# Mutating a minibinder against pilus assembly protein PilP

The target is pilus assembly protein PilP from unclassified Nitrospirota.

Target sequence: MIIREAGAADMAKKSEDVNLPPLQRVSVSELSVIGIVWGGFGYMAMVQTPDGKGYAVQRGAKIGNNNGIVSAITEKAVIVEERFTDIYGKKQVREYAKPLHAKESLP

Starting binder sequence: SEEEFAEYRKLLKKLLAEDDDDEPVLGITLPVDGETVTFRITRAELKELRDDPGEGEEDIVERYFRAPGKKGSKKARRVLRMILRIIIRLLQAA

Predicted starting complex, target first:
């Protein structure tokens, strides 16, 4: 008697993806700042993920897949702080200045 | 998530509540051919984005990229449309 389990087609499940903003699914180095929107309300940056989709972020937004937070937005850059634990177990902070993208590599 | 944008929707609504339709109320800064360019959006244009998103988007893009073929690439136009569509989503979610 042989019992063989047939492969099951996976049901589309999006519950975990719905709970995480798309910007937290990729590293900060994979994101591009494609525009800055500003006015009397302050600054908002438009960032693009590798799949080409754009998302608005504000200061304080969680960004990247390594505890990144947008610490500042200016007319020329988005500043991201990432907190991590180094190989010695110590807490560290790394700061990225992501400039508004000047290269013509946008889609 | 929607909570992250609720403050921006509220602030955009405040910008739309004023009378001076000719006043620039938003700046959009993006790279065009290796240089940064700022597009200034008036209250009237923002109101049109709210009320007639398709025409509003086209009117803004045409104003900045219709000038005799000298500025912007197809890529810069695409990025501007992407940004405008995000703004439209914020305006319509309220």
């Amino acid at each position: 008697m042989i019992i063989r389990e047939a492969g099951a087609a996976d049901m589309a499940k999006k519950s975990e993806d719905v709970n995480l903003p798309p910007l937290q699914r990729v590293s900060v180095s994979e994101l591009s700042v494609i525009g800055i929107v500003w006015g009397g309300f302050g600054y908002m940056a438009m960032v693009q993920t590798p799949d080409g989709k754009g998302y608005a972020v504000q200061r304080g937004a969680k960004i990247g897949n390594n505890n990144g937070i947008v610490s500042a937005i200016t007319e020329k850059a988005v500043i991201v702080e990432e907190r991590f634990t180094d190989i010695y177990g110590k807490k560290q902070v790394r700061e990225y200045a992501k400039p508004l993208h000047a290269k013509e590599s946008l889609p | 998530s929607e909570e992250e944008f609720a403050e921006y929707r509220k602030l955009l609504k405040k910008l739309l509540a004023e009378d001076d339709d000719d006043e620039p109320v938003l700046g959009i800064t993006l790279p065009v051919d290796g240089e940064t360019v700022t597009f200034r959006i008036t209250r009237a244009e923002l109101k049109e984005l709210r009320d007639d998103p398709g025409e509003g988007e086209e009117d803004i893009v045409e104003r900045y990229f219709r000038a005799p073929g000298k500025k912007g690439s197809k890529k810069a136009r695409r990025v501007l449309r992407m940004i405008l569509r995000i703004i439209i989503r914020l305006l319509q979610a309220a």

All structures and effects described here are computed predictions, not measurements, and real binding may differ.

1. Glu23→Lys with Leu26→Val leaves predicted affinity about the same, so the starting design remains the parent sequence. Binder position 23 lies in a loop and makes no lasting target contact with either charge. In the first strand, valine rests against the target's Phe41 as leucine does.

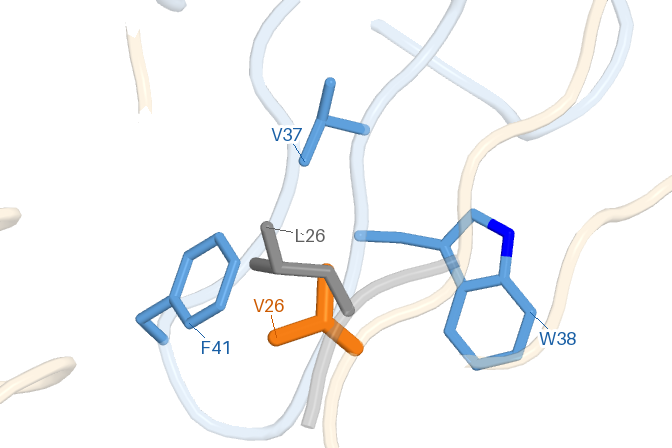
Leu26→Val, with the old side chain in gray, the new one in orange, and target Val37, Trp38 and Phe41 in blue. These views use one predicted model apiece and draw its polar contacts as dashes; a bond that most other predictions lack is treated as absent in the text.

2. Pro31→Ala with Ile87→Leu is computed to be neutral and is not kept. Alanine preserves the first strand's contact with target Leu100 and His101, so the proline ring appears dispensable. In the fourth helix, position 87 merely trades a glancing contact with target Val37 for one with Met44.

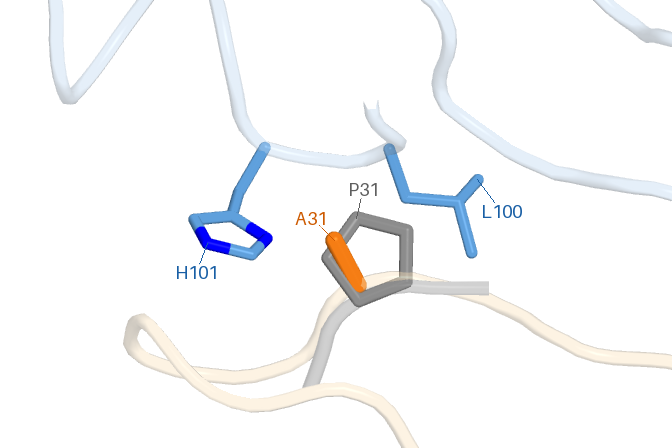
Pro31→Ala beside target Leu100 and His101, with the old binder laid onto the new pose.

3. Lys75→Ser and Val79→Ile, both in the fourth helix, make no appreciable difference to predicted binding, and the parent sequence stays. Either residue at 75 only grazes target Glu104 and Leu106. Isoleucine sits against target Ile34 as valine does, its extra carbon finding no new partner.

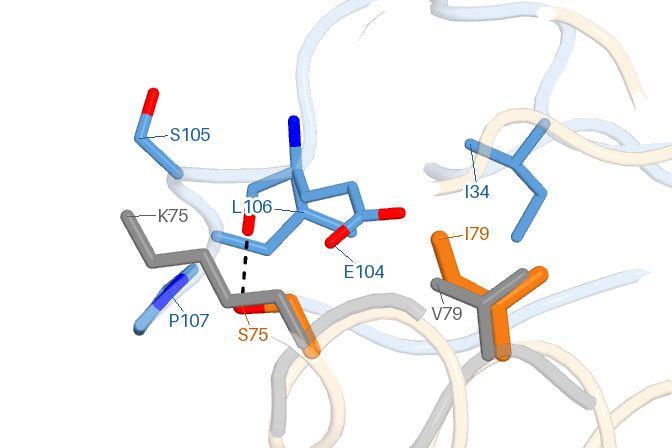
Lys75→Ser and Val79→Ile with target Ile34 and Glu104 through Pro107.

4. Asp33→Asn is predicted to bind about as well as the parent sequence and is set aside. The mutation removes a negative charge from a binder loop, but neither side chain engages the target consistently.

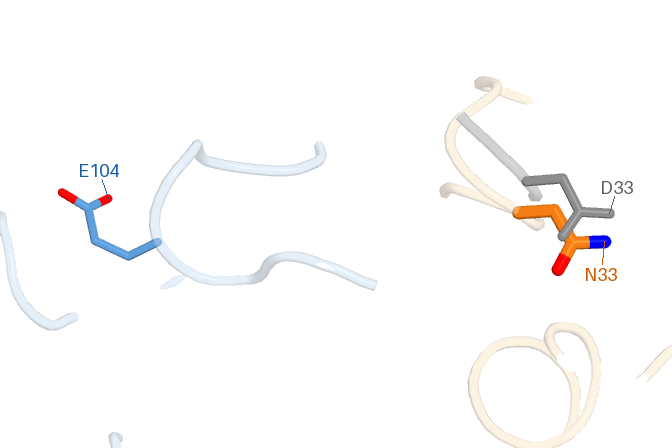
Asp33→Asn shown with target Glu104.

5. Met82→Arg, in the fourth helix, leaves predicted affinity essentially unchanged and is dropped. Methionine brushes target Ile34, Gln48 and Gly52 through Gly54. Arginine lies against target Met46 and hydrogen bonds to the backbone of Gly52, while binder Ile86 picks up target Met44. The cost of partly burying a charge may cancel these gains.

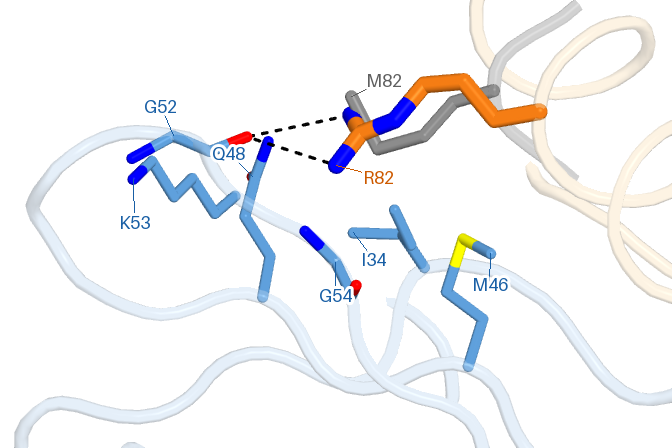
Met82→Arg among target Ile34, Met46, Gln48 and Gly52 through Gly54.

6. Gly27→Asn is predicted to bind more tightly and becomes the parent sequence. Glycine, in the first strand, already pairs backbone to backbone with target Trp38. Asparagine keeps that bond, adds another to the Trp38 backbone and packs against the residue, although binder Thr38 loses its own contact there. The new side chain probably reinforces the strand pairing, and replacing a flexible glycine may also steady the strand.

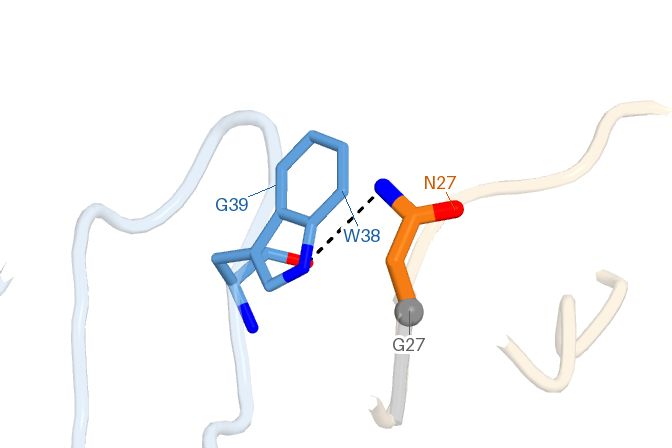
Gly27→Asn beside target Trp38 and Gly39.

7. Tyr8→Val with Thr29→Ala is computed to be favorable, and both mutations carry forward. In the first helix, tyrosine contacts target Phe41, Tyr43, Met44 and Gln58 and hydrogen bonds to the Tyr43 backbone; valine retains only Phe41. Alanine at 29 keeps the backbone pairing with target Ile36 and replaces threonine's hydrogen bond to Trp38 with nonpolar contact. Binder Leu12, Thr38 and Ile86 now reach target Phe41, Trp38 and Ala56, respectively. Smaller side chains may let the surfaces settle together better, but this step cannot tell us which mutation matters.

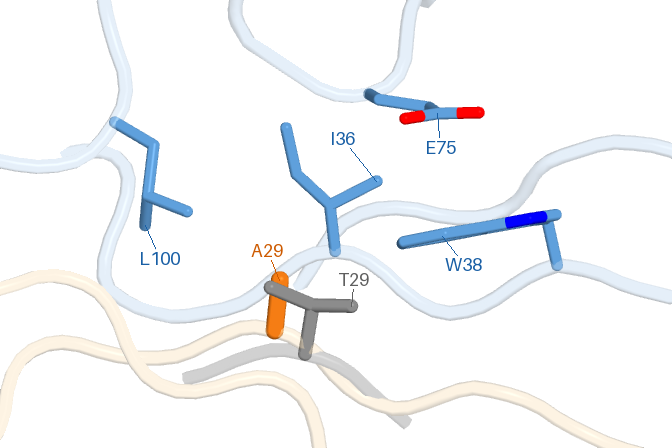
Thr29→Ala with target Ile36, Trp38, Glu75 and Leu100.

8. Glu4→Ala with Arg89→Leu has little effect on predicted affinity, and neither is retained. Position 4, in the first helix, loses its backbone hydrogen bond to target Gln58, and binder Ile86 slips off target Ala56, apparently at little cost. Position 89, in the fourth helix, has no stable partner on the target whether charged or hydrophobic.

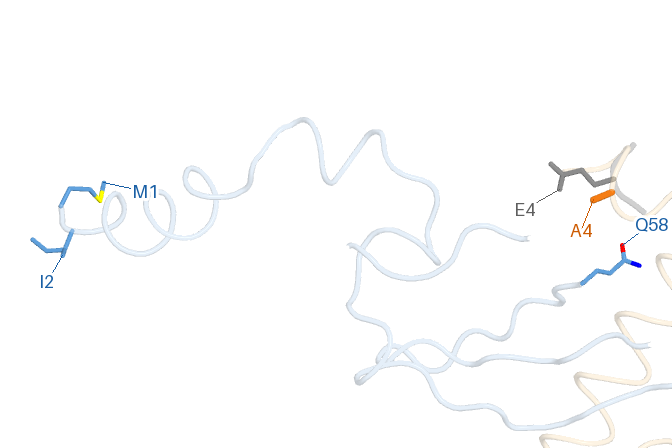
Glu4→Ala with target Met1, Ile2 and Gln58.

9. Arg9→Lys with Arg89→Ser is computed to be neutral, leaving the parent sequence in place. Neither helical position holds a target contact before or after. Binder Glu4 loses its bond to target Gln58 and binder Ile86 its contact with target Ala56, again without evident penalty.

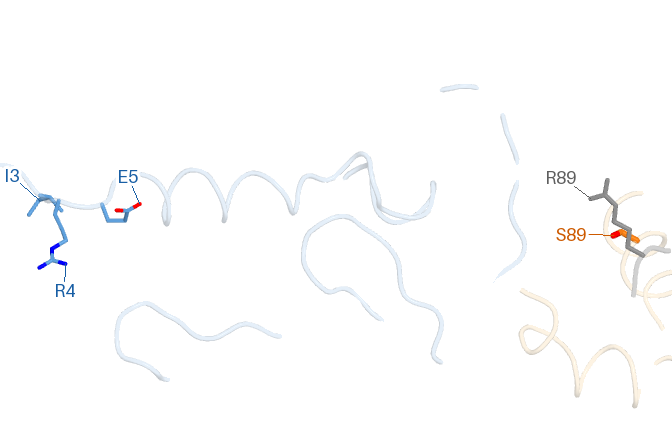
Arg89→Ser with target Ile3, Arg4 and Glu5.

10. Asn27→Pro with Ala29→Lys is predicted to bind more weakly and is discarded. Lysine adds a salt bridge to target Glu75 and contact with Leu100, and binder Val8, Thr36 and Met82 gain packing. Proline still pairs with and leans on target Trp38, but asparagine's additional hydrogen bond is gone. Binder Glu4 and Leu12 also lose their hold on target Gln58 and Phe41, respectively. Proline is a plausible cause, since it cannot donate a hydrogen bond and fits strands poorly, though it is not tested alone.

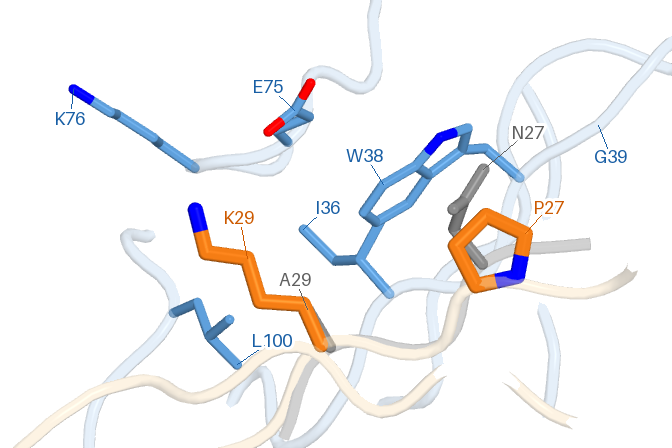
Asn27→Pro and Ala29→Lys with target Ile36, Trp38, Gly39, Glu75 and Leu100.

11. With Thr36→Ser and Met82→Ile, predicted affinity is lower, so the parent sequence stands. Position 36, in the second strand, skims target Leu100 before and Leu100 and His101 after, while both residues at 82 pack against target Ile34. Binder Ile86 gains target Gly54, and binder Glu4 loses its bond to target Gln58. These small shifts do not explain the result. One possibility is a less stable fold, as serine generally suits strands less than threonine, and isoleucine suits helices less than methionine.

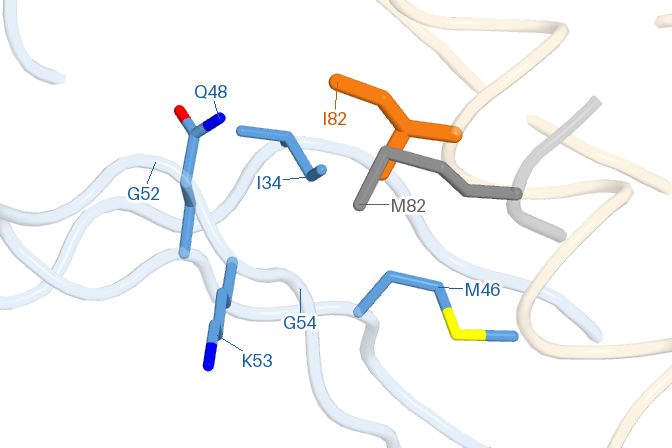
Met82→Ile among target Ile34, Met46, Gln48 and Gly52 through Gly54.

12. Glu4→Ala on its own is computed to be neutral and is not adopted. The backbone hydrogen bond to target Gln58 gives way to a faint contact, supporting the inference from steps 8 and 9 that this bond contributes little.

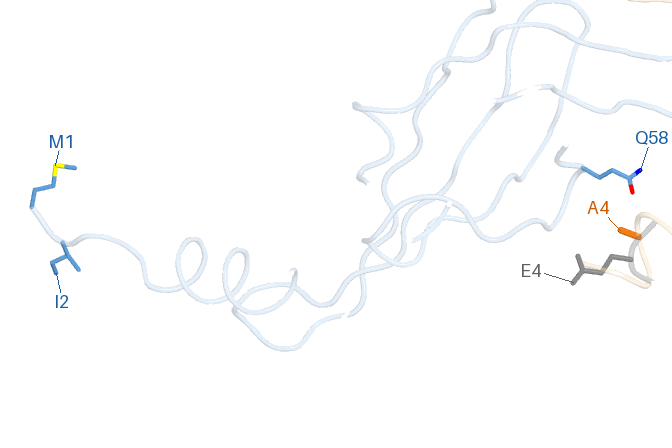
Glu4→Ala shown with target Met1, Ile2 and Gln58.

13. Leu15→Ala with Ala29→Lys leaves predicted binding about level, and the parent sequence is unchanged. Shortening position 15, in the first helix, removes a marginal contact with target Phe41. Lysine again keeps the contacts with target Ile36 and Trp38, reaches Leu100 and forms the Glu75 salt bridge, yet the pair brings no net gain. Lysine thus seems tolerated, which adds to the suspicion of proline in step 10.

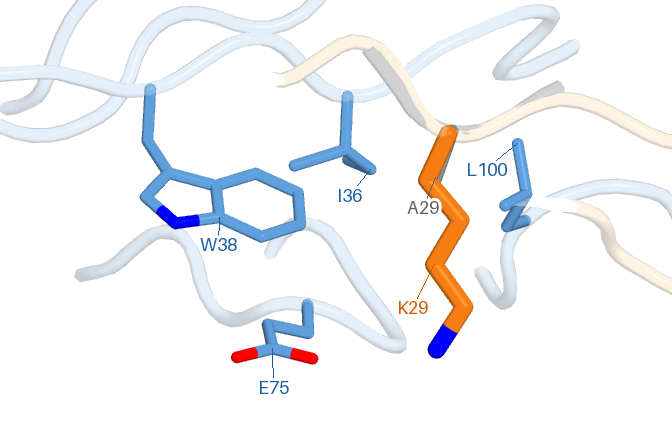
Ala29→Lys with target Ile36, Trp38, Glu75 and Leu100.

14. With Leu26→Val and Ile86→Val, predicted affinity is higher, and both enter the parent sequence. Position 26 keeps target Phe41 but releases Val37, which binder Ile83 now contacts. In the fourth helix, position 86 stays on target Ala56 and exchanges Met46 for Ile3. Trimming these side chains may allow a better hydrophobic fit. Leu26→Val is part of a neutral pair in step 1, which hints at Val86, but the background differs and neither mutation is isolated.

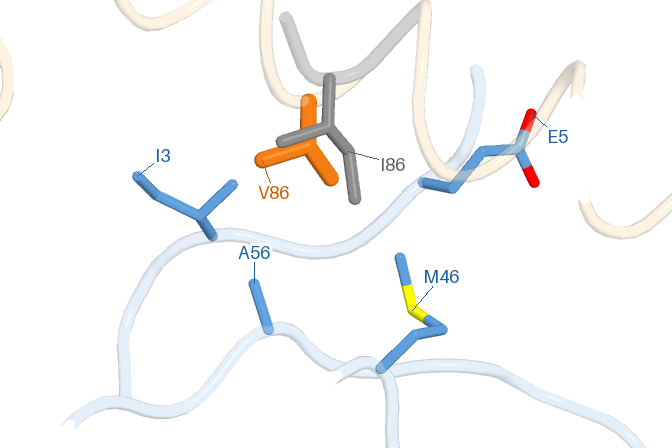
Ile86→Val with target Ile3, Glu5, Met46 and Ala56.

15. Leu15→Gln with Val79→Ile is predicted to bind much like the parent sequence and is not carried forward. Polar glutamine gives up leucine's packing against target Phe41 and only grazes Gly40, suggesting that the other residues around that ring suffice. Position 79 stays against target Ile34, as in step 3.

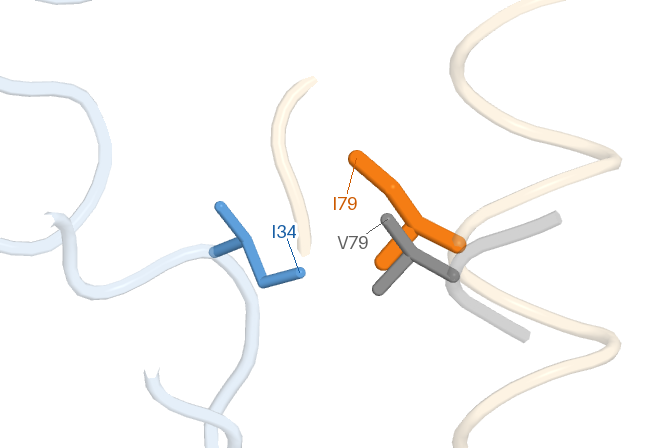
Val79→Ile beside target Ile34.

16. Glu4→Ala, now made in the updated parent sequence, is computed to be neutral and is left out. Here glutamate packs against target Gln58, whereas alanine hydrogen bonds to it through the backbone. The form of this contact seems to matter little.

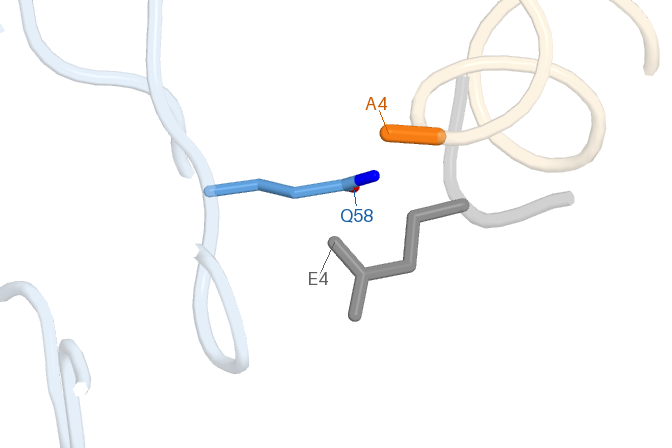
Glu4→Ala beside target Gln58, with the old binder laid onto the new pose.

The best design comes from step 14 and carries Tyr8→Val, Leu26→Val, Gly27→Asn, Thr29→Ala and Ile86→Val. It is predicted to bind far more tightly than the starting design, and its interface is modelled with confidence.

Final binder sequence: SEEEFAEVRKLLKKLLAEDDDDEPVVNIALPVDGETVTFRITRAELKELRDDPGEGEEDIVERYFRAPGKKGSKKARRVLRMILRVIIRLLQAA

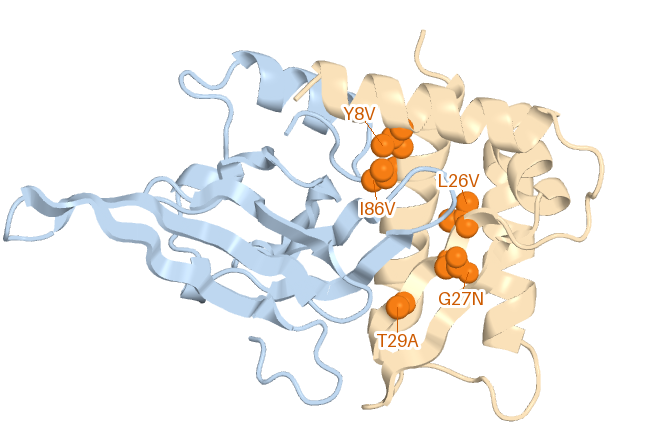
The final complex, with the target in pale blue, the binder in pale orange and side chains that differ from the start as orange spheres.

The predictions favor a binder whose first strand pairs with the backbone of target Ile36 and Trp38. Asparagine at binder position 27, bonding to and packing against Trp38, is the only mutation shown to be favorable on its own. Binder Ala29 and Thr38 also cover that tryptophan, while Pro31 meets the target loop from Leu100 to Ala102.

Around the strand, the favored surface is mostly hydrophobic. Binder Val8, Leu11, Leu12, Leu15 and Val26 gather around target Phe41, and binder Phe5 spans target Met1, Ile3, Met44, Ala56 and Gln58. The fourth helix lays Val79, Ile83, Val86 and Leu90 across target Ile3, Ile34, Val37, Met44, Met46 and Ala56, with binder Arg85 forming a salt bridge to target Glu5. Compact nonpolar side chains are favored at binder positions 8, 26, 29 and 86, although that evidence comes from paired mutations.

The predictions argue against combining Pro27 with Lys29, or Ser36 with Ile82, in the binder. They show no benefit from the charge changes tried at its noncontacting positions 23, 33 and 89, or from the variants that add polar contacts to target Gly52 or Glu75.